How does a nanobody hold a site made of a bare strand edge, a helix end and a greasy tail? The bacterial target, a single-stranded DNA-binding protein from Lactobacillales, presents all three, mixing backbone groups that need hydrogen-bond partners with side chains that prefer shelter from water.

The target sequence is MNQFSGIGRVVRQIELIETPQGNNVINNVLAIPKRRNTNEQSADFIPFVVWGKTAELMHQYVKKGHQIGVSGHFQSRHYTNKQEQTVYVVELVVESITFTQSHGSDREDSDLTPESLAELFQ

The starting nanobody, our first parent sequence, is EVQLQASGGGFVQPGGSLRLSCAASGATSSNYAVGWFRQAPGKEREFVSAITVLDRTYHYYADSVKGRFTISRDNSKNTVYLQMNSLRAEDTATYYCAWRSLVLDSDSRAYWGQGTQVTVSS

A model of the two together, with the target as the first chain:
Amino acid sequence: MNQFSGIGRVVRQIELIETPQGNNVINNVLAIPKRRNTNEQSADFIPFVVWGKTAELMHQYVKKGHQIGVSGHFQSRHYTNKQEQTVYVVELVVESITFTQSHGSDREDSDLTPESLAELFQ
Amino acid sequence: EVQLQASGGGFVQPGGSLRLSCAASGATSSNYAVGWFRQAPGKEREFVSAITVLDRTYHYYADSVKGRFTISRDNSKNTVYLQMNSLRAEDTATYYCAWRSLVLDSDSRAYWGQGTQVTVSS
């Protein structure tokens, strides 16, 4: 079983990039509040990737600083750095995104507005 | 597969009222939106109203219908209603309902019902 579920805030501006193979991708970071009784470190910063249609939807409707629910799985990848060493990284692959904010009404600063809702149906 | 049945259209005099219904079947998401759209001949389809179900239920209206139209939901019947009061000639259009999950993933899409005609004329 390789499953992640979490709630966090999007740290960077969301940029949709097309790979040479024609696949859409977003790379970003999810800030997840730490669950500690001390006053240490306020958040864990979890790099994530999202692909394809889910990435397109994220790019359209989610902004930097928004709180989102995500589900997905971890995977590892590796690359060779300038010192010709193999570097392994672990990243979160996001499979689904859920709106978590309760401000879907007529407030103008919410994730869901009449305009964004109309676009979601198209 | 989500299937939608829109009903309740008809002829009505200016100032009259109609209630449209949008019955959904096959919907399994607990976080979703239902929207009403309308299209008059020779015009683009326009947003009328929407209801979203997240942590609670939220209601949205186009400026042209605020105060005259009320959207509501019956959980027991999986049905969304649009109460249209104080109808005007410019409300004449084919009305469509649409459904979509607010959980964004690779299968995310909107589903559309067939239209129901609303004609406001003396």

All structures and effects here come from computer prediction, and real binding may differ. Both chains are numbered sequentially, without an antibody numbering scheme. Edited residues always belong to the nanobody, and the residues they contact belong to the target.

What happens with Asp55→Met, Ala98→Gly and Val103→Lys? Asp55 in CDR2 grazes the target's Ser102, while in CDR3 Ala98 packs against Phe121 and Val103 against Thr98. Predicted affinity is essentially unchanged, so the parent sequence stays. Met55 and the nanobody's Arg56 now reach Gln101, Lys103 shifts to Ser96, and Gly98 scarcely meets Phe121. Small gains and losses may cancel.

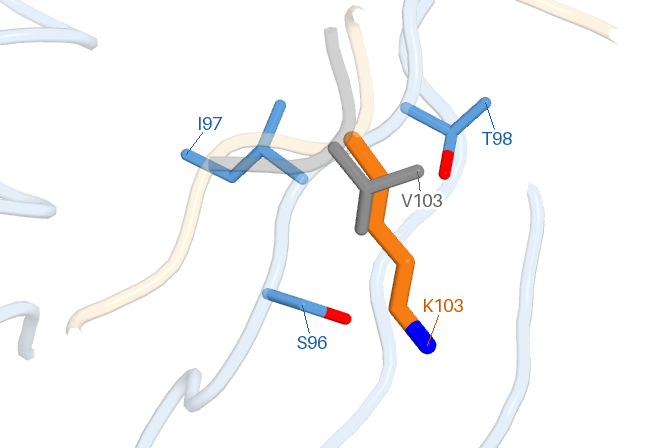
Val103→Lys beside the target's Ser96, Ile97 and Thr98, with the old side chain gray, the new one orange and target residues blue. These views use one predicted model apiece and draw its polar contacts as dashes; only those that persist from model to model count as bonds in the text.

How do Leu104→Ser and Ser108→Arg fare in CDR3? Leu104 packs against Leu57 and Phe99 and pairs its backbone with Ile97, while Ser108 hydrogen-bonds through its backbone to Lys53. The mutant is predicted to weaken binding greatly and is dropped. It has no reliable modelled pose. Serine probably leaves a hydrophobic patch uncovered, and arginine may be repelled by Lys53.

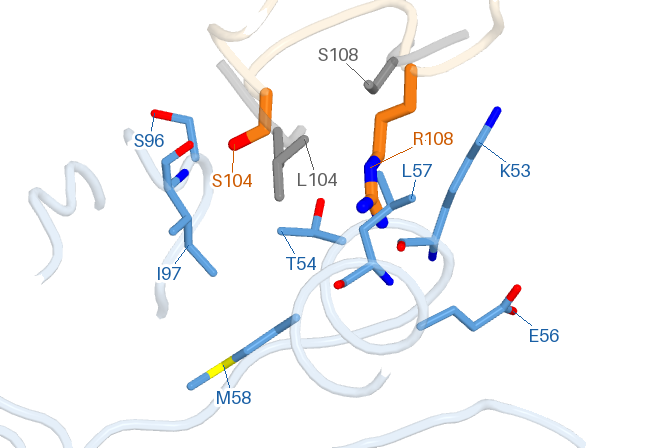
Leu104→Ser and Ser108→Arg, laid onto the parent's pose near the target's Lys53, Leu57 and Ile97.

What about Leu54→Ile, Arg100→Glu and Arg109→Phe? Leu54 in CDR2 rests on Phe99. In CDR3, Arg100 lies against Leu120 and Phe121 and hydrogen-bonds to the Leu120 backbone, and Arg109 brushes Lys53. Predicted affinity decreases sharply, and the edits are discarded. The complex is too uncertain to read, but a negative charge against the hydrophobic tail is one plausible cost.

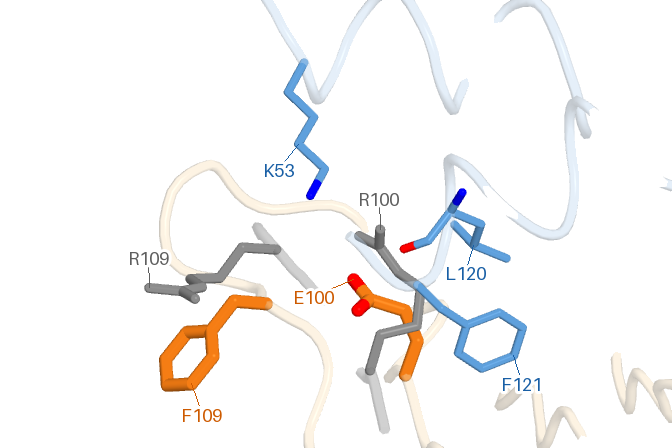
Arg100→Glu and Arg109→Phe with the target's Lys53, Leu120 and Phe121.

How does CDR3 respond to Ser101→Asp, Val103→Trp and Leu104→Thr? Ser101 has no lasting contact, Val103 touches Thr98, and Leu104 covers Leu57 and Phe99. This combination is expected to reduce affinity severely and is not kept. No trustworthy pose emerges. Threonine is shorter and more polar than leucine, and tryptophan may crowd the target's strand, though their effects cannot be separated.

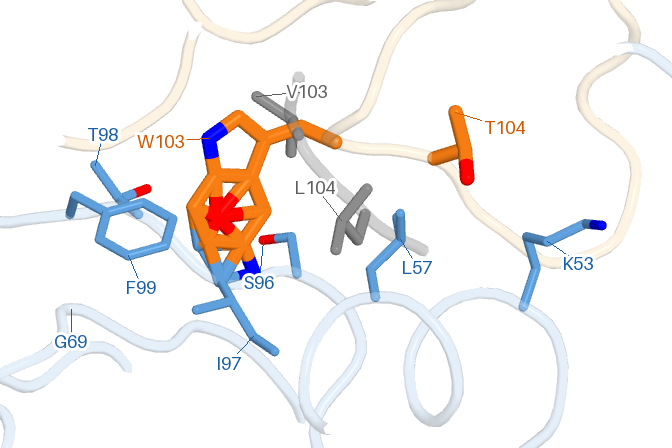
Leu104→Thr and Val103→Trp near the target's Leu57, Ile97, Thr98 and Phe99.

What if Leu104→Ser is paired with Arg100→Lys? Leu104 sits on Leu57 and Phe99, and Arg100 on Leu120 and Phe121. Predicted affinity decreases, and the parent sequence stands. The placement is again uncertain. Lysine preserves the positive charge, and every mutant so far with a polar residue at 104 has fallen behind, which points toward the lost leucine without proving it.

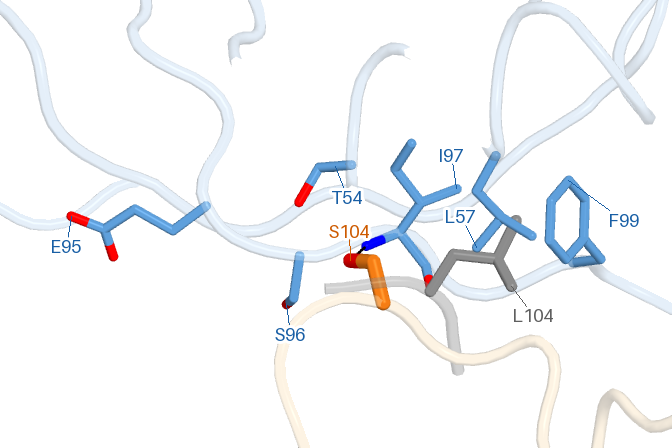
Leu104→Ser among the target's Leu57, Ile97 and Phe99.

What do Leu102→Tyr and Val103→Asn do? These CDR3 neighbours pack against Phe99 and Thr98, respectively. The pair is predicted to weaken binding substantially and is set aside. Without a dependable pose the cause is a guess: tyrosine may be too bulky, and asparagine is less suited than valine to an extended strand.

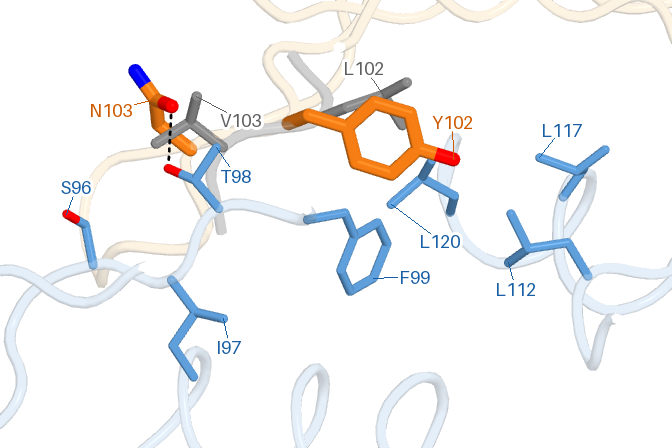
Leu102→Tyr and Val103→Asn near the target's Thr98, Phe99 and Leu120.

Where do Leu54→Ile, Asp55→His and Arg100→Met lead? Leu54 touches Phe99, Asp55 skims Ser102, and Arg100 both packs on the tail and bonds to its backbone. The mutant is expected to enhance affinity and becomes the parent sequence. Ile54 keeps Phe99, and His55 has no steady partner. Met100 still covers Leu120 and Phe121, although the hydrogen bond at this position disappears, as does one from the nanobody's Trp112 to the Phe121 backbone. A flexible, uncharged chain may suit this greasy surface better, but the credit is shared. Ile54 is evidently tolerated, which casts suspicion on its earlier companions, Glu100 and Phe109.

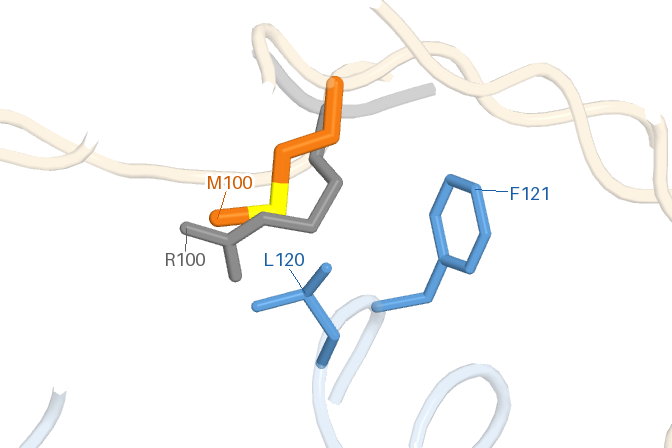
Arg100→Met against the target's Leu120 and Phe121.

What follows from Ala33→Phe and Asp105→Trp? Ala33 in CDR1 touches Phe121, and Asp105 in CDR3 touches Ser96. Predicted affinity decreases steeply, so neither edit is retained. The model cannot place this mutant with confidence. Both edits put large rings where small side chains already reach the target, so crowding is a reasonable inference.

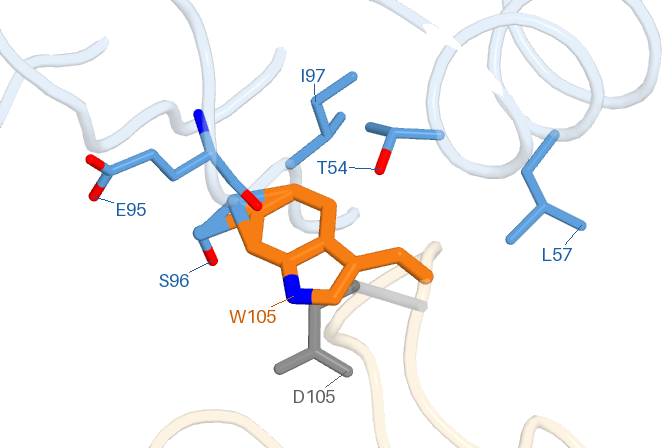
Asp105→Trp near the target's Glu95, Ser96 and Ile97.

And Ala33→Ile, Tyr58→His and Ala110→Tyr? Ala33 and CDR3's Ala110 both contact Phe121, while Tyr58 in CDR2 leans on Asp109. These edits are expected to reduce affinity greatly and go no further. No clear binding arrangement is found. The alanines may leave just enough room for the target's ring, a space that larger side chains would fill.

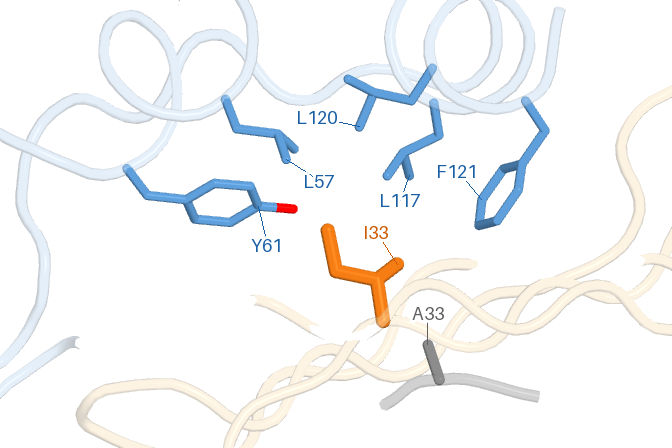
Ala33→Ile near the target's Leu117, Leu120 and Phe121.

What is the effect of Thr52→Pro and Leu102→Pro? Thr52 in CDR2 packs against Leu117, and Leu102 against Phe99. The mutant is predicted to weaken binding considerably and is abandoned. Its pose is unresolved. Proline restricts the backbone and lacks an amide hydrogen, so either substitution could distort its loop.

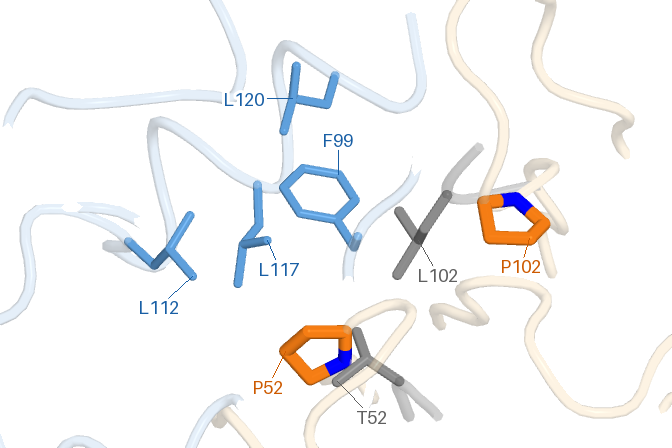
Leu102→Pro and Thr52→Pro near the target's Phe99, Leu117 and Leu120.

How do Arg56→Thr and Ser106→Asp compare with the parent sequence? Arg56 in CDR2 has no stable contact, and Ser106 in CDR3 hydrogen-bonds through its backbone to Thr54. Predicted affinity increases, and both edits are carried forward. Thr56 only brushes Gln101. Asp106 keeps the old bond and adds bonds to the backbone of Lys53 and Thr54 and to the Thr54 side chain. Those residues begin a helix, where free amide groups and a partial positive charge welcome a carboxylate. Such helix capping is the likelier explanation, although the edits are not tested separately.

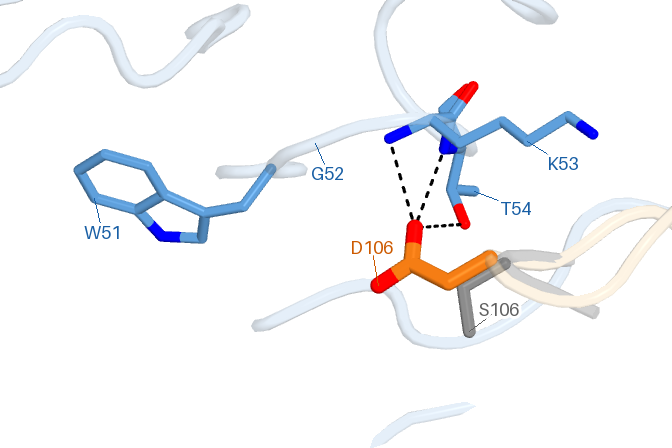
Ser106→Asp beside the target's Gly52, Lys53 and Thr54.

What comes of Leu104→Ile with Asp106→Ser? Leu104 spans Leu57 and Phe99, and Asp106 caps the helix. Predicted affinity decreases markedly, and the parent sequence is retained. Ile104 keeps Leu57 and the backbone pairing with Ile97 but loses Phe99, while Ser106 keeps only its backbone bond to Thr54. Both losses probably matter, and the first suggests that shape counts at 104 as well as hydrophobicity.

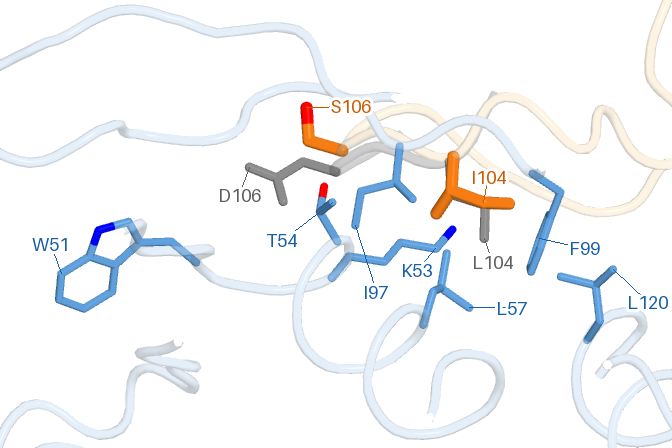
Leu104→Ile and Asp106→Ser with the target's Lys53, Thr54, Leu57 and Phe99.

What about Ile54→Val, Tyr58→Thr and Leu102→Phe? In the current parent, Ile54 touches Phe99 and Gln101, Tyr58 touches Gln101, and Leu102 touches Phe99. This mutant is expected to reduce affinity strongly and is not adopted. Val54 holds only Phe99, and Thr58 has no steady contact, while Phe102 reaches Leu120 as well as Phe99. The smaller CDR2 residues give up Gln101, and the added ring either fails to compensate or brings strain of its own.

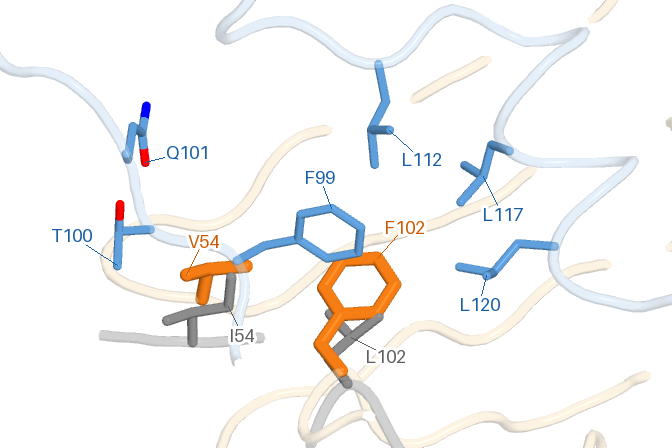
Leu102→Phe and Ile54→Val near the target's Phe99, Gln101 and Leu120.

What happens with Ala50→Gly and Asp105→Ser? Ala50 in CDR2 makes glancing contact with Leu117, and Asp105 packs against Ser96. The pair is predicted to strengthen binding, giving a new parent sequence. Both positions keep much the same contacts, but the nanobody's framework Phe47 gains Leu117 and its His55 gains Gln101. Glycine may let the tail settle closer, and serine removes a negative charge near the target's Glu95. The contacts do not reveal which matters more.

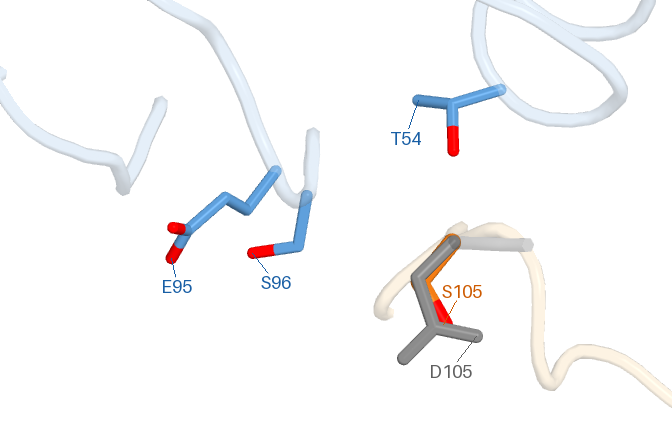
Asp105→Ser near the target's Thr54, Glu95 and Ser96.

How do Thr56→Gly, Met100→Phe and Leu102→Val turn out? Thr56 grazes Gln101, Met100 covers Leu120 and Phe121, and Leu102 rests on Phe99. Predicted affinity decreases by a wide margin, so these edits are left behind. There is no credible pose to inspect. A rigid ring may not fit where methionine bends, and valine may fall short of Phe99.

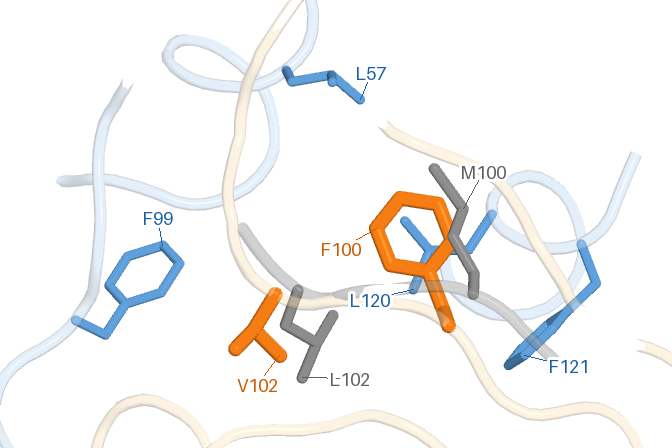
Met100→Phe and Leu102→Val near the target's Phe99, Leu120 and Phe121.

What do Tyr58→Phe, Ser105→Arg and Ser108→Asn bring? Tyr58 now hydrogen-bonds to Gln101 and packs against it and Ser110. Ser105 touches Ser96, and the Ser108 backbone bonds to Lys53. The mutant is predicted to weaken binding greatly and is not kept. Phe58 loses Gln101 and lies against Asp109 and Ser110. Arg105 and Asn108 preserve the old contacts, with Asn108 adding Leu57. The missing tyrosine hydroxyl is the clearest loss, though it may not explain so large a drop.

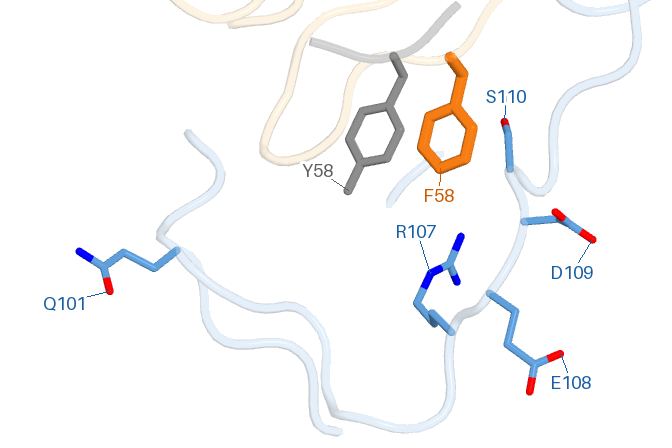
Tyr58→Phe near the target's Gln101, Asp109 and Ser110.

The best design overall carries Ala50→Gly, Leu54→Ile, Asp55→His, Arg56→Thr, Arg100→Met, Asp105→Ser and Ser106→Asp. Its modelled interface is confident, and its predicted affinity is far above that of the start.

Its sequence is EVQLQASGGGFVQPGGSLRLSCAASGATSSNYAVGWFRQAPGKEREFVSGITVIHTTYHYYADSVKGRFTISRDNSKNTVYLQMNSLRAEDTATYYCAWMSLVLSDDSRAYWGQGTQVTVSS

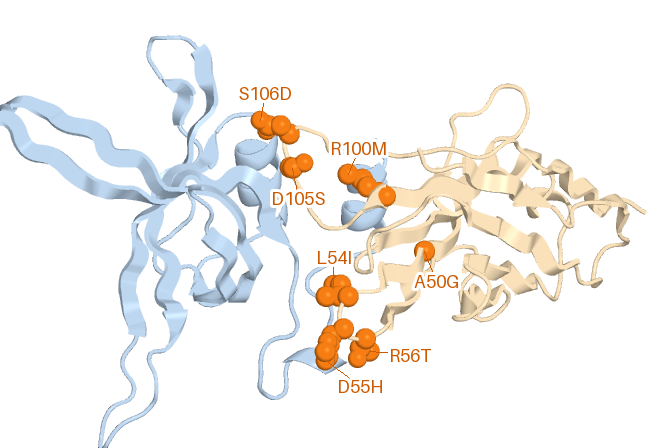
The whole final complex, with the target pale blue, the nanobody pale orange and the side chains that differ from the start as orange spheres.

What, then, does this target want? Along its strand, the predictions favor the nanobody's Leu102, Val103 and Leu104, with Leu104 covering Leu57 and Phe99 and pairing its backbone with Ile97. They favor a small neutral residue at 105 and an aspartate at 106 to cap the helix at the target's Lys53 and Thr54.

The target's tail is predicted to prefer a roomy hydrophobic cradle. The nanobody's Ala33, Ala98, Ala110, Phe37 and flexible Met100 surround Phe121, while its Phe47, Thr52 and Tyr60 meet Leu117. In CDR2, Ile54 covers the target's Phe99 and the Tyr58 hydroxyl bonds to its Gln101.

The predictions disfavor mutants with polar or beta-branched residues at nanobody position 104, extra bulk at 33, 105 or 110, a carboxylate or ring at 100, prolines at 52 and 102, or replacements for Leu102 or Tyr58. Since every mutant combines edits, these are patterns across designs, and no single substitution is tested alone.